Mutations in a minibinder designed against pseudouridine synthase

The target was pseudouridine synthase from the Bacteroidota/Chlorobiota group.

Target sequence: MPSKNPPSADFSSGNHPKKISGRIEAAGTPKPRAARPMKRVPKKGDKSGQKPLGEAITEPMRLNRYLAASGVASRRKADELIASGQVSVNNQVVTEMGVMVTPGDRVVMNGKTLTPQNYLYILLNKPENTITTVEDERGRRTVMDLVVLPEKHHARIYPVGRLDRDTVGVLLLTNDGELANRLMHPRFEIEKYYLAETAKSVKPSTLEVLMEGVELEEDGWAKMDEADYIALPERTKIGIKLHEGKNRQIRRMLEVVGHEVKFLERVRYAGLTVEGLRRGKWRHLTPAEVRQLRRLVKLR

Starting binder sequence: MSEEELRRFLRFQNRFFRIFLKSQRRFREYVRENPGEDQEEYAKEYRHFLRFHARFLQDSDDDFLAMLR

The predicted pose of the binder on its target:
Amino acid sequence: MPSKNPPSADFSSGNHPKKISGRIEAAGTPKPRAARPMKRVPKKGDKSGQKPLGEAITEPMRLNRYLAASGVASRRKADELIASGQVSVNNQVVTEMGVMVTPGDRVVMNGKTLTPQNYLYILLNKPENTITTVEDERGRRTVMDLVVLPEKHHARIYPVGRLDRDTVGVLLLTNDGELANRLMHPRFEIEKYYLAETAKSVKPSTLEVLMEGVELEEDGWAKMDEADYIALPERTKIGIKLHEGKNRQIRRMLEVVGHEVKFLERVRYAGLTVEGLRRGKWRHLTPAEVRQLRRLVKLR
Amino acid sequence: MSEEELRRFLRFQNRFFRIFLKSQRRFREYVRENPGEDQEEYAKEYRHFLRFHARFLQDSDDDFLAMLR
């Protein structure tokens, strides 16, 4: 970069920012999603393959994709189910690969008619004091209390990964099980960026130690991919890049090197940010954001 | 890409760009007010600061470009 400003083809031309609050917290959408926290939705329980109603297809689709879209199997397992004779189309068992399902066809497996599910992709700006779980038996506030959706969808979405109770920032929720599983799988090394604020100034040598790694009790060697100052001269706001997600990893690593974390925000997850979204608010992902996530994990 | 998606990217980038400019000014003032401190330590601090912002911007641009595909 010829100046201290990092270059960007599109963003460099407009990168003299207006005076805007330097808060890490993104500006949320105005009020349209400010529903009061609701009482916990009762868990629906697994009723032996019972599925919410989906939508009929409008274009022909391969049978193995139809099974995957109906939530009964991965595409690979769908091929196995077809080959083993467990699937019928219009009351005829189908074992051949490449069979097309047309609009109006009735697909049955195990005595149940299958329909594709509507996928949801929810981005939440998670606030403090909120547990990342679908249901908490101790009745504490969960991320599910903040995401108010029609009843037919609510019991089927879940958070992708976890943020600690007092960690804030970007959190994805979805019912797209294959996408969620891949995003959480270590092999994809999904990038996460955090802002950590420490109680006291952190020396450059301490940043180097964090990047070389430290030993965590019961979890072995852990390191930060990057650890750098976001702001100066205080040296208390540290930008951290990780691809791991060990329990309380950033907090524990900083504790090992003698620093207390006062504030922790995940500012970026798999390229997603909560900019424009107020703390505690949520929105749907755009089609472009969904495509980006799927490409990161080698899905179509 | 929608206009709203573009605005979100620009606001996100501008947020950190403003932090960068403010810190740069404040650090220069701090160094000036503390001339007896270890200048090599100041250089290390500043290099870490520069690295964060350079990498953060590059990753933001990569995400933006990926969304155009």
């Amino acid at each position: 970069m010829p100046s201290k400003n990092p270059p960007s083809a599109d963003f460099s031309s407009g990168n003299h920012p207006k005076k805007i609050s330097g808060r890490i917290e993104a500006a949320g959408t105005p009020k349209p999603r400010a529903a009061r926290p609701m009482k916990r939705v009762p868990k629906k329980g697994d009723k032996s393959g019972q599925k919410p109603l989906g939508e009929a297809i409008t274009e022909p689709m391969r049978l193995n994709r139809y099974l995957a879209a109906s939530g009964v199997a991965s595409r690979r397992k769908a091929d196995e189910l077809i080959a083993s004779g467990q699937v019928s189309v219009n009351n005829q068992v189908v074992t051949e690969m490449g069979v097309m399902v047309t609009p109006g066809d009735r697909v049955v497996m195990n005595g149940k008619t299958l329909t594709p599910q509507n996928y949801l992709y929810i981005l939440l700006n998670k606030p403090e004091n909120t547990i990342t779980t679908v249901e908490d038996e101790r009745g504490r506030r969960t991320v599910m209390d903040l995401v108010v959706l029609p009843e037919k969808h609510h019991a089927r979405i879940y958070p992708v990964g976890r943020l600690d109770r007092d960690t804030v920032g970007v959190l994805l929720l979805t019912n797209d099980g294959e996408l969620a599983n891949r995003l959480m799988h270590p092999r994809f090394e999904i990038e996460k960026y955090y802002l950590a604020e420490t109680a006291k100034s952190v020396k450059p040598s301490t940043l180097e130690v964090l990047m070389e790694g430290v030993e965590l009790e019961e979890d072995g060697w852990a390191k930060m991919d990057e650890a750098d100052y976001i702001a100066l001269p205080e040296r208390t706001k540290i930008g951290i890049k990780l691809h791991e997600g060990k329990n309380r990893q950033i907090r524990r690593m900083l504790e090992v090197v003698g620093h207390e974390v006062k504030f922790l925000e995940r500012v970026r997850y798999a390229g997603l940010t909560v900019e424009g979204l107020r703390r505690g608010k949520w929105r749907h992902l755009t089609p472009a954001e969904v495509r980006q996530l799927r490409r990161l994990v080698k899905l179509r | 890409m929608s206009e709203e998606e573009l605005r979100r990217f620009l606001r996100f980038q501008n947020r950190f760009f403003r932090i960068f400019l403010k810190s740069q000014r404040r650090f220069r003032e701090y160094v000036r007010e503390n001339p007896g401190e270890d200048q090599e330590e100041y250089a290390k601090e500043y290099r870490h600061f520069l690295r964060f912002h350079a990498r953060f911007l590059q990753d933001s641009d990569d995400d933006f470009l990926a969304m155009l595909r």

All structures and binding outcomes here came from computer prediction, and none was measured in an experiment.

Trial 1 introduced F9V into the starting design, which served as the template, and the variant was a far poorer predicted binder. Phe9, in the binder's first helix, had made no consistent contact with the target, yet with valine the model could not place the binder reliably. The contacts did not explain this, though a smaller, β-branched residue may have weakened the helix.

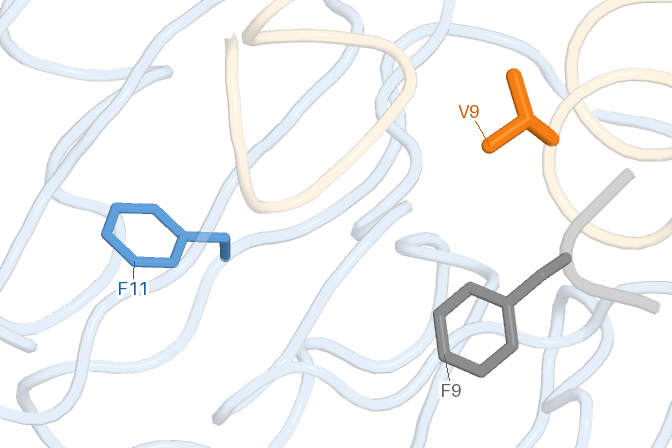
F9V beside target Phe11, with the old side chain in gray, the new one in orange and the target in blue. Throughout, dashed lines are the polar contacts of just the one model drawn; the text goes by what most predictions agree on, which may be fewer bonds.

Trial 2 combined Y46N and L57F, and predicted affinity was much lower. Both positions lay in the second helix, where Tyr46 had only grazed target Leu232 and Leu57 had no regular partner on the target. No dependable binding mode emerged. Such sparse contacts could not account for the loss, and neither mutation could be singled out.

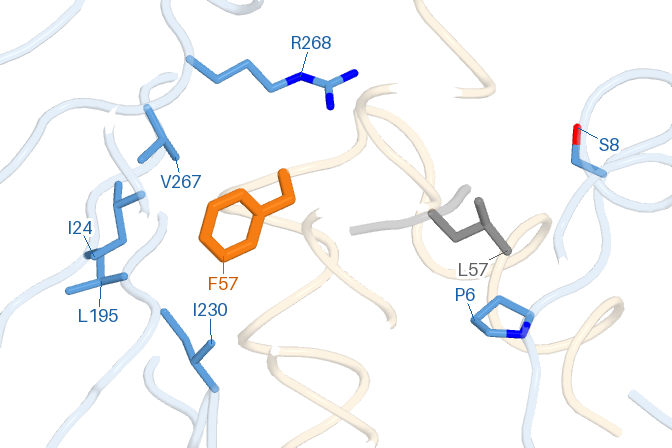
L57F laid onto the template's pose, with target residues including Leu195, Ile230, Val267 and Arg268.

In trial 3, D59P came out far behind in the prediction. Asp59, in the second helix, had packed against and hydrogen-bonded to target Tyr193 and formed a salt bridge with Lys241, despite lying near the like charge of Glu191. The variant's placement was uncertain. Proline cannot make those polar bonds and tends to break helices, so either effect could have been responsible.

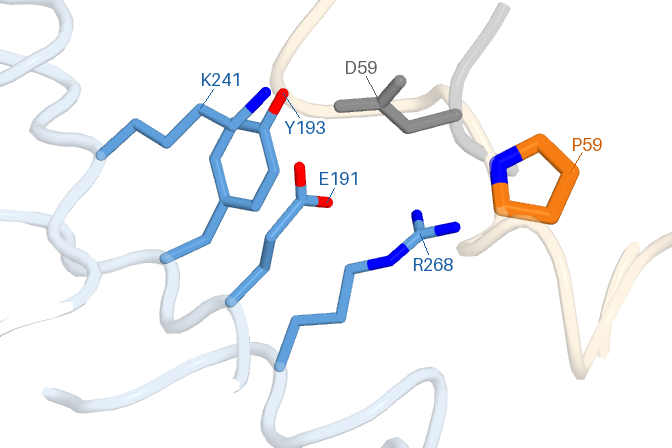
D59P laid onto the template's pose, with target Glu191, Tyr193, Lys241 and Arg268.

Trial 4 paired Q24H with F52L and scored far below the template. Gln24, in the first helix, had no lasting target contact, whereas Phe52, in the second, had rested on target Asp228, Ile230 and Gly239. The model settled on no convincing complex. Leucine may have covered this patch of β-strands less well than a flat ring, but Q24H could also have contributed.

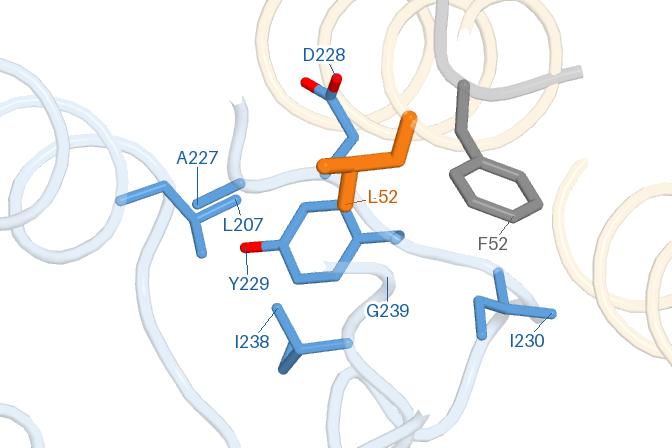
F52L laid onto the template's pose, with target residues including Asp228, Ile230 and Gly239.

R8M and D59S, tested together in trial 5, were expected to hurt binding badly. Arg8, in the first helix, had formed a salt bridge with target Glu289 while sitting near the positive Arg283. The pair removed both this charge and the one Asp59 had offered to target Lys241, and the binder could not be positioned with confidence. Lost charge pairing was a plausible cause, although the share of each mutation was unknown.

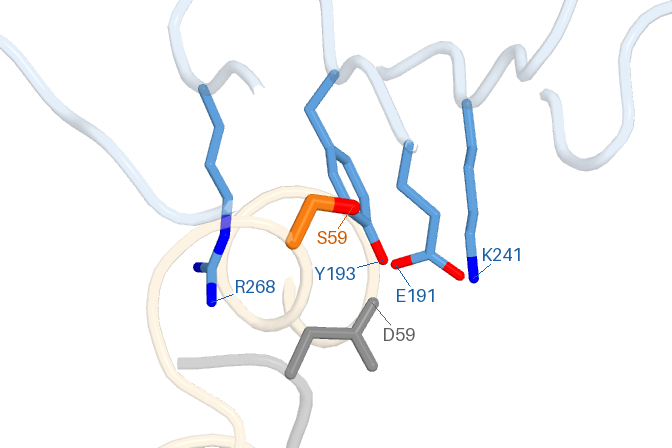
D59S laid onto the template's pose, with target Glu191, Tyr193, Lys241 and Arg268.

Trial 6 made R51W and F56P, giving a much poorer predicted binder. In the second helix, Arg51 had packed against target Asp228 and formed a salt bridge with it, and Phe56 had lain against Tyr193. The variant had no reliable pose. Tryptophan removed the charge and proline probably distorted the helix, but the two effects could not be separated.

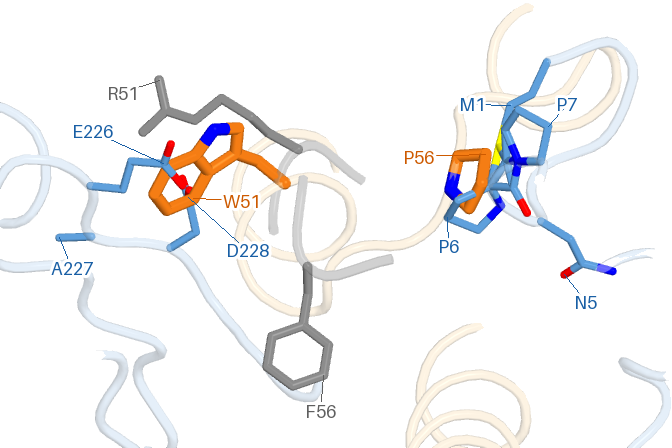
R51W and F56P laid onto the template's pose, with target residues including Glu226, Ala227 and Asp228.

With K44R in trial 7, predicted affinity was essentially unchanged. Like the lysine, Arg44 in the second helix packed against target Pro204, and it added a salt bridge to Glu208 as the pose shifted. Exposed salt bridges often gain little over contact with water, which may have been the case here. The template kept Lys44.

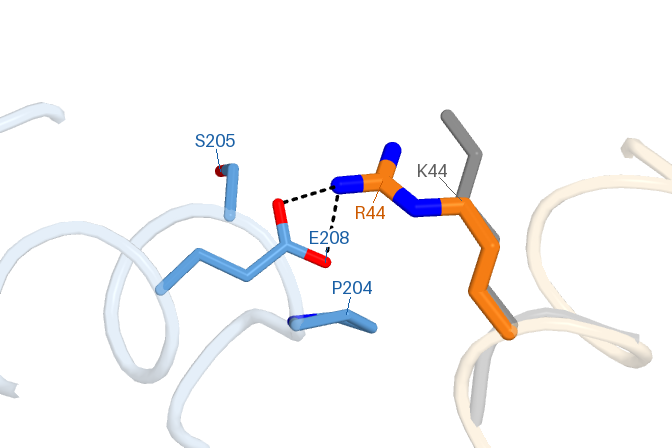
K44R with the old binder laid onto the new pose, beside target Pro204, Ser205 and Glu208.

Trial 8 tested R55E, which scored far below the template. Arg55, in the second helix, had packed against target Glu226 and formed a salt bridge with it. With glutamate, the model found no trustworthy arrangement. Reversing the charge probably turned attraction into repulsion along the acidic strand carrying Glu226 and Asp228.

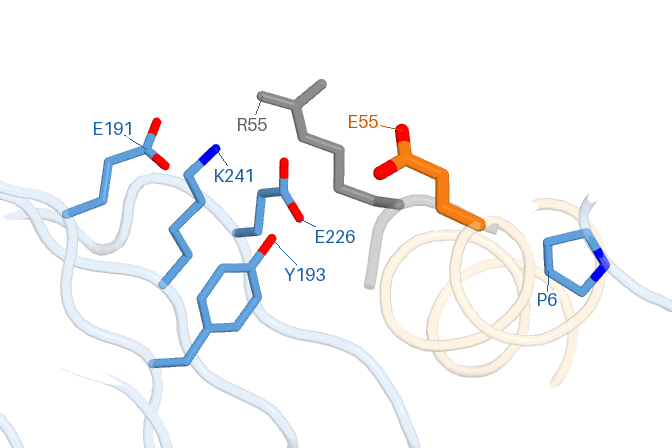
R55E laid onto the template's pose, with target residues including Tyr193, Glu226 and Lys241.

In trial 9, E5D came out ahead in the prediction. Asp5, early in the first helix, kept the glutamate's hydrogen bond and packing with target Thr286, although it lay near the like charge of Glu289. The pose shifted, with binder Arg8 gaining contact with target Glu275 and binder Asp63 losing its packing on Gly271. The shorter side chain may have let the helix sit more favorably, but the contacts gave no clear reason. This variant became the template.

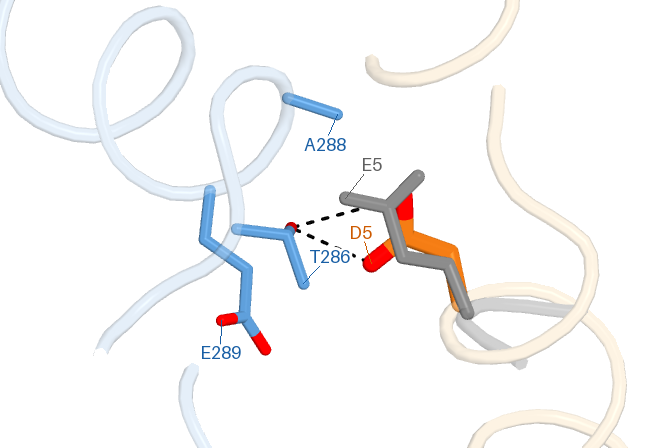
E5D with the old binder laid onto the new pose, beside target Thr286, Ala288 and Glu289.

Trial 10 added F56L, and predicted affinity was higher. Leu56 packed against target Tyr193, as the phenylalanine had. The pose moved, and the first helix picked up contacts: binder Arg11 with target Gly276, Phe12 with Val267, and Ile19 with Ala231. A smaller hydrophobic residue that still suited a helix may have allowed the binder to settle more closely. F56L joined E5D in the template.

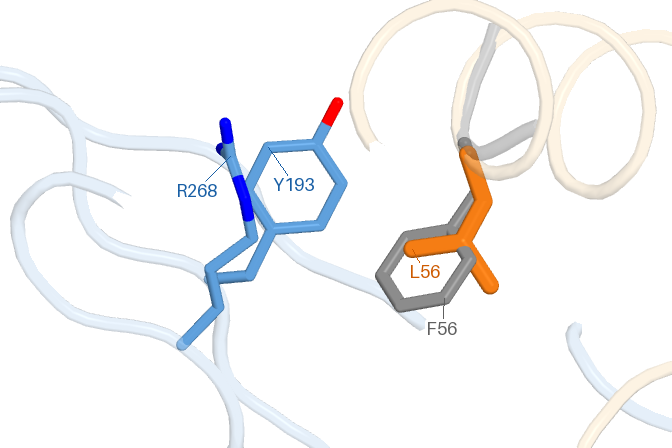
F56L with target Tyr193 and Arg268.

The pair in trial 11, R11Q and S60Q, made a poorer predicted binder. In the first helix, Gln11 still touched target Glu275 but lacked the arginine's contact with Gly276. Position 60, in the second helix, had no persistent target contact with either residue. Elsewhere, binder Phe12 lost target Val267, Leu56 lost Tyr193, and Asp59 lost its salt bridge to Lys241. This suggested a loosening of both helices' hold, which could not be assigned to one mutation. Neither was kept.

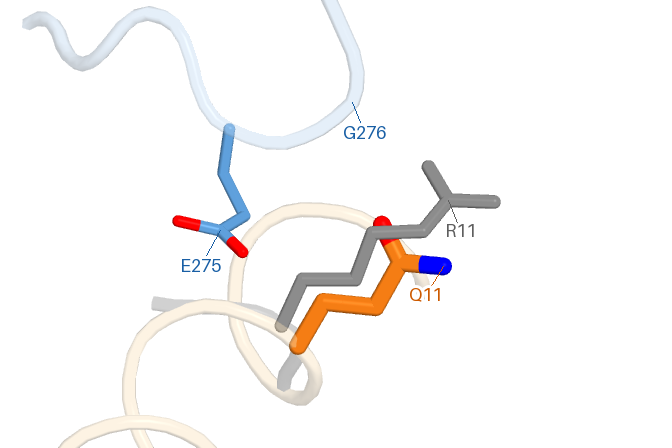
R11Q with target Glu275 and Gly276.

R26K, in trial 12, scored about level with the template. Lys26, in the first helix, preserved the packing on target Pro233 and the salt bridge to Glu234, but gave up the hydrogen bond to the backbone of Leu232. The pose shifted, and binder His48 gained packing against target Asp228. Either positive side chain appeared adequate beside this loop, and the template retained Arg26.

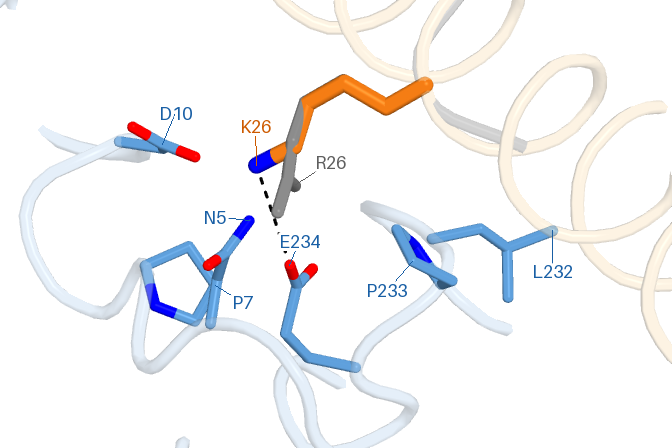
R26K with the old binder laid onto the new pose, beside target residues including Leu232, Pro233 and Glu234.

Trial 13 brought together S23Q and Y30G, and the variant fell far behind in the prediction. In the first helix, Ser23 had nestled against target Ala231 and Leu232 and hydrogen-bonded to the Leu232 backbone, while Tyr30 had lain on Pro233. The model gave no credible placement. Glutamine may have been too long for the space, and glycine both removed a ring and probably loosened the helix. Either could have caused the drop.

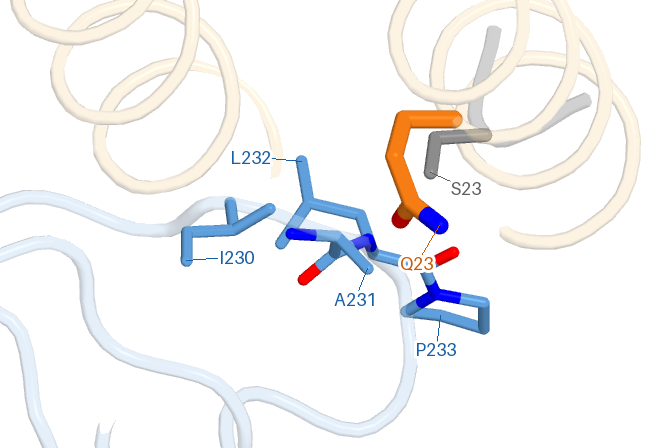
S23Q laid onto the template's pose, with target Ile230, Ala231, Leu232 and Pro233.

Trial 14 combined R55K and D63T, both in the second helix, and scored above the template. Lys55 still packed against target Glu226, but lost the salt bridges that the template's arginine made to Glu226 and Asp228, and lay near the positive Lys241. Thr63 exchanged a salt bridge with target Arg268 for a hydrogen bond and packed on Gly271. Binder Arg51 gained a salt bridge to target Glu226, Phe12 reached Arg268, and Phe52 reached Tyr193. The extra packing and the help from Arg51 may have outweighed the lost bridges, though neither mutation could be credited alone. Both were carried forward.

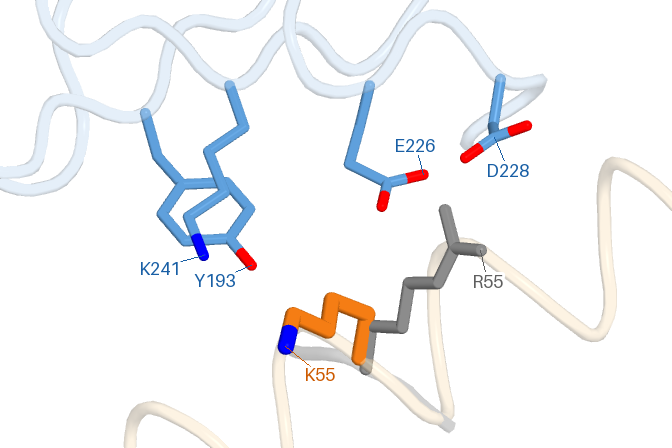
R55K with target Tyr193, Glu226, Asp228 and Lys241.

The best design overall carried E5D, R55K, F56L and D63T. It was a far better predicted binder than the starting design, and its interface was modelled with confidence.

Final binder sequence: MSEEDLRRFLRFQNRFFRIFLKSQRRFREYVRENPGEDQEEYAKEYRHFLRFHAKLLQDSDDTFLAMLR

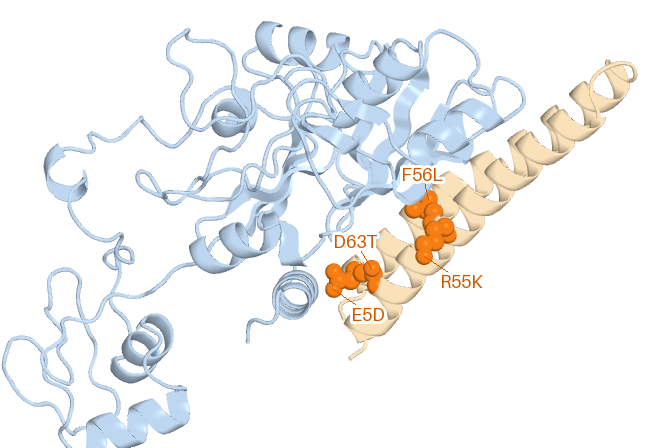
The final complex, with the target in pale blue, the binder in pale orange and side chains that differ from the start as orange spheres.

Overall, the predictions favored two intact helices presenting hydrophobic side chains to the target's strands and its Ile230 to Pro233 loop. Binder Phe16, Ile19, Phe27, Tyr30, Phe49 and Phe52 covered that loop, with small Ser23 and polar His53 bonding to its backbone, while Phe12 lay against target Val267 and Arg268. Most of these positions were never varied alone, so their importance was inferred from contacts. Against target Tyr193, leucine was preferred to phenylalanine at binder position 56.

Around this core, the predictions favored complementary charge and hydrogen bonding. That meant basic binder residues at 8, 15, 26, 51 and 55 facing target acids, and acidic ones at 45 and 59 facing target Arg235 and Lys241. Aspartate was preferred at position 5, beside target Thr286, and threonine suited position 63 when accompanied by Lys55. Lysine and arginine were about equivalent at 26 and 44.

The predictions disfavored glutamate at binder position 55, proline at 59 and valine at 9, even though Phe9 had no regular target contact. Paired mutations that put proline or glycine into a helix, or shrank Tyr46 or Phe52, also fared badly. Salt bridges alone were a poor guide, whereas every improved variant gained packing somewhere away from the mutated positions.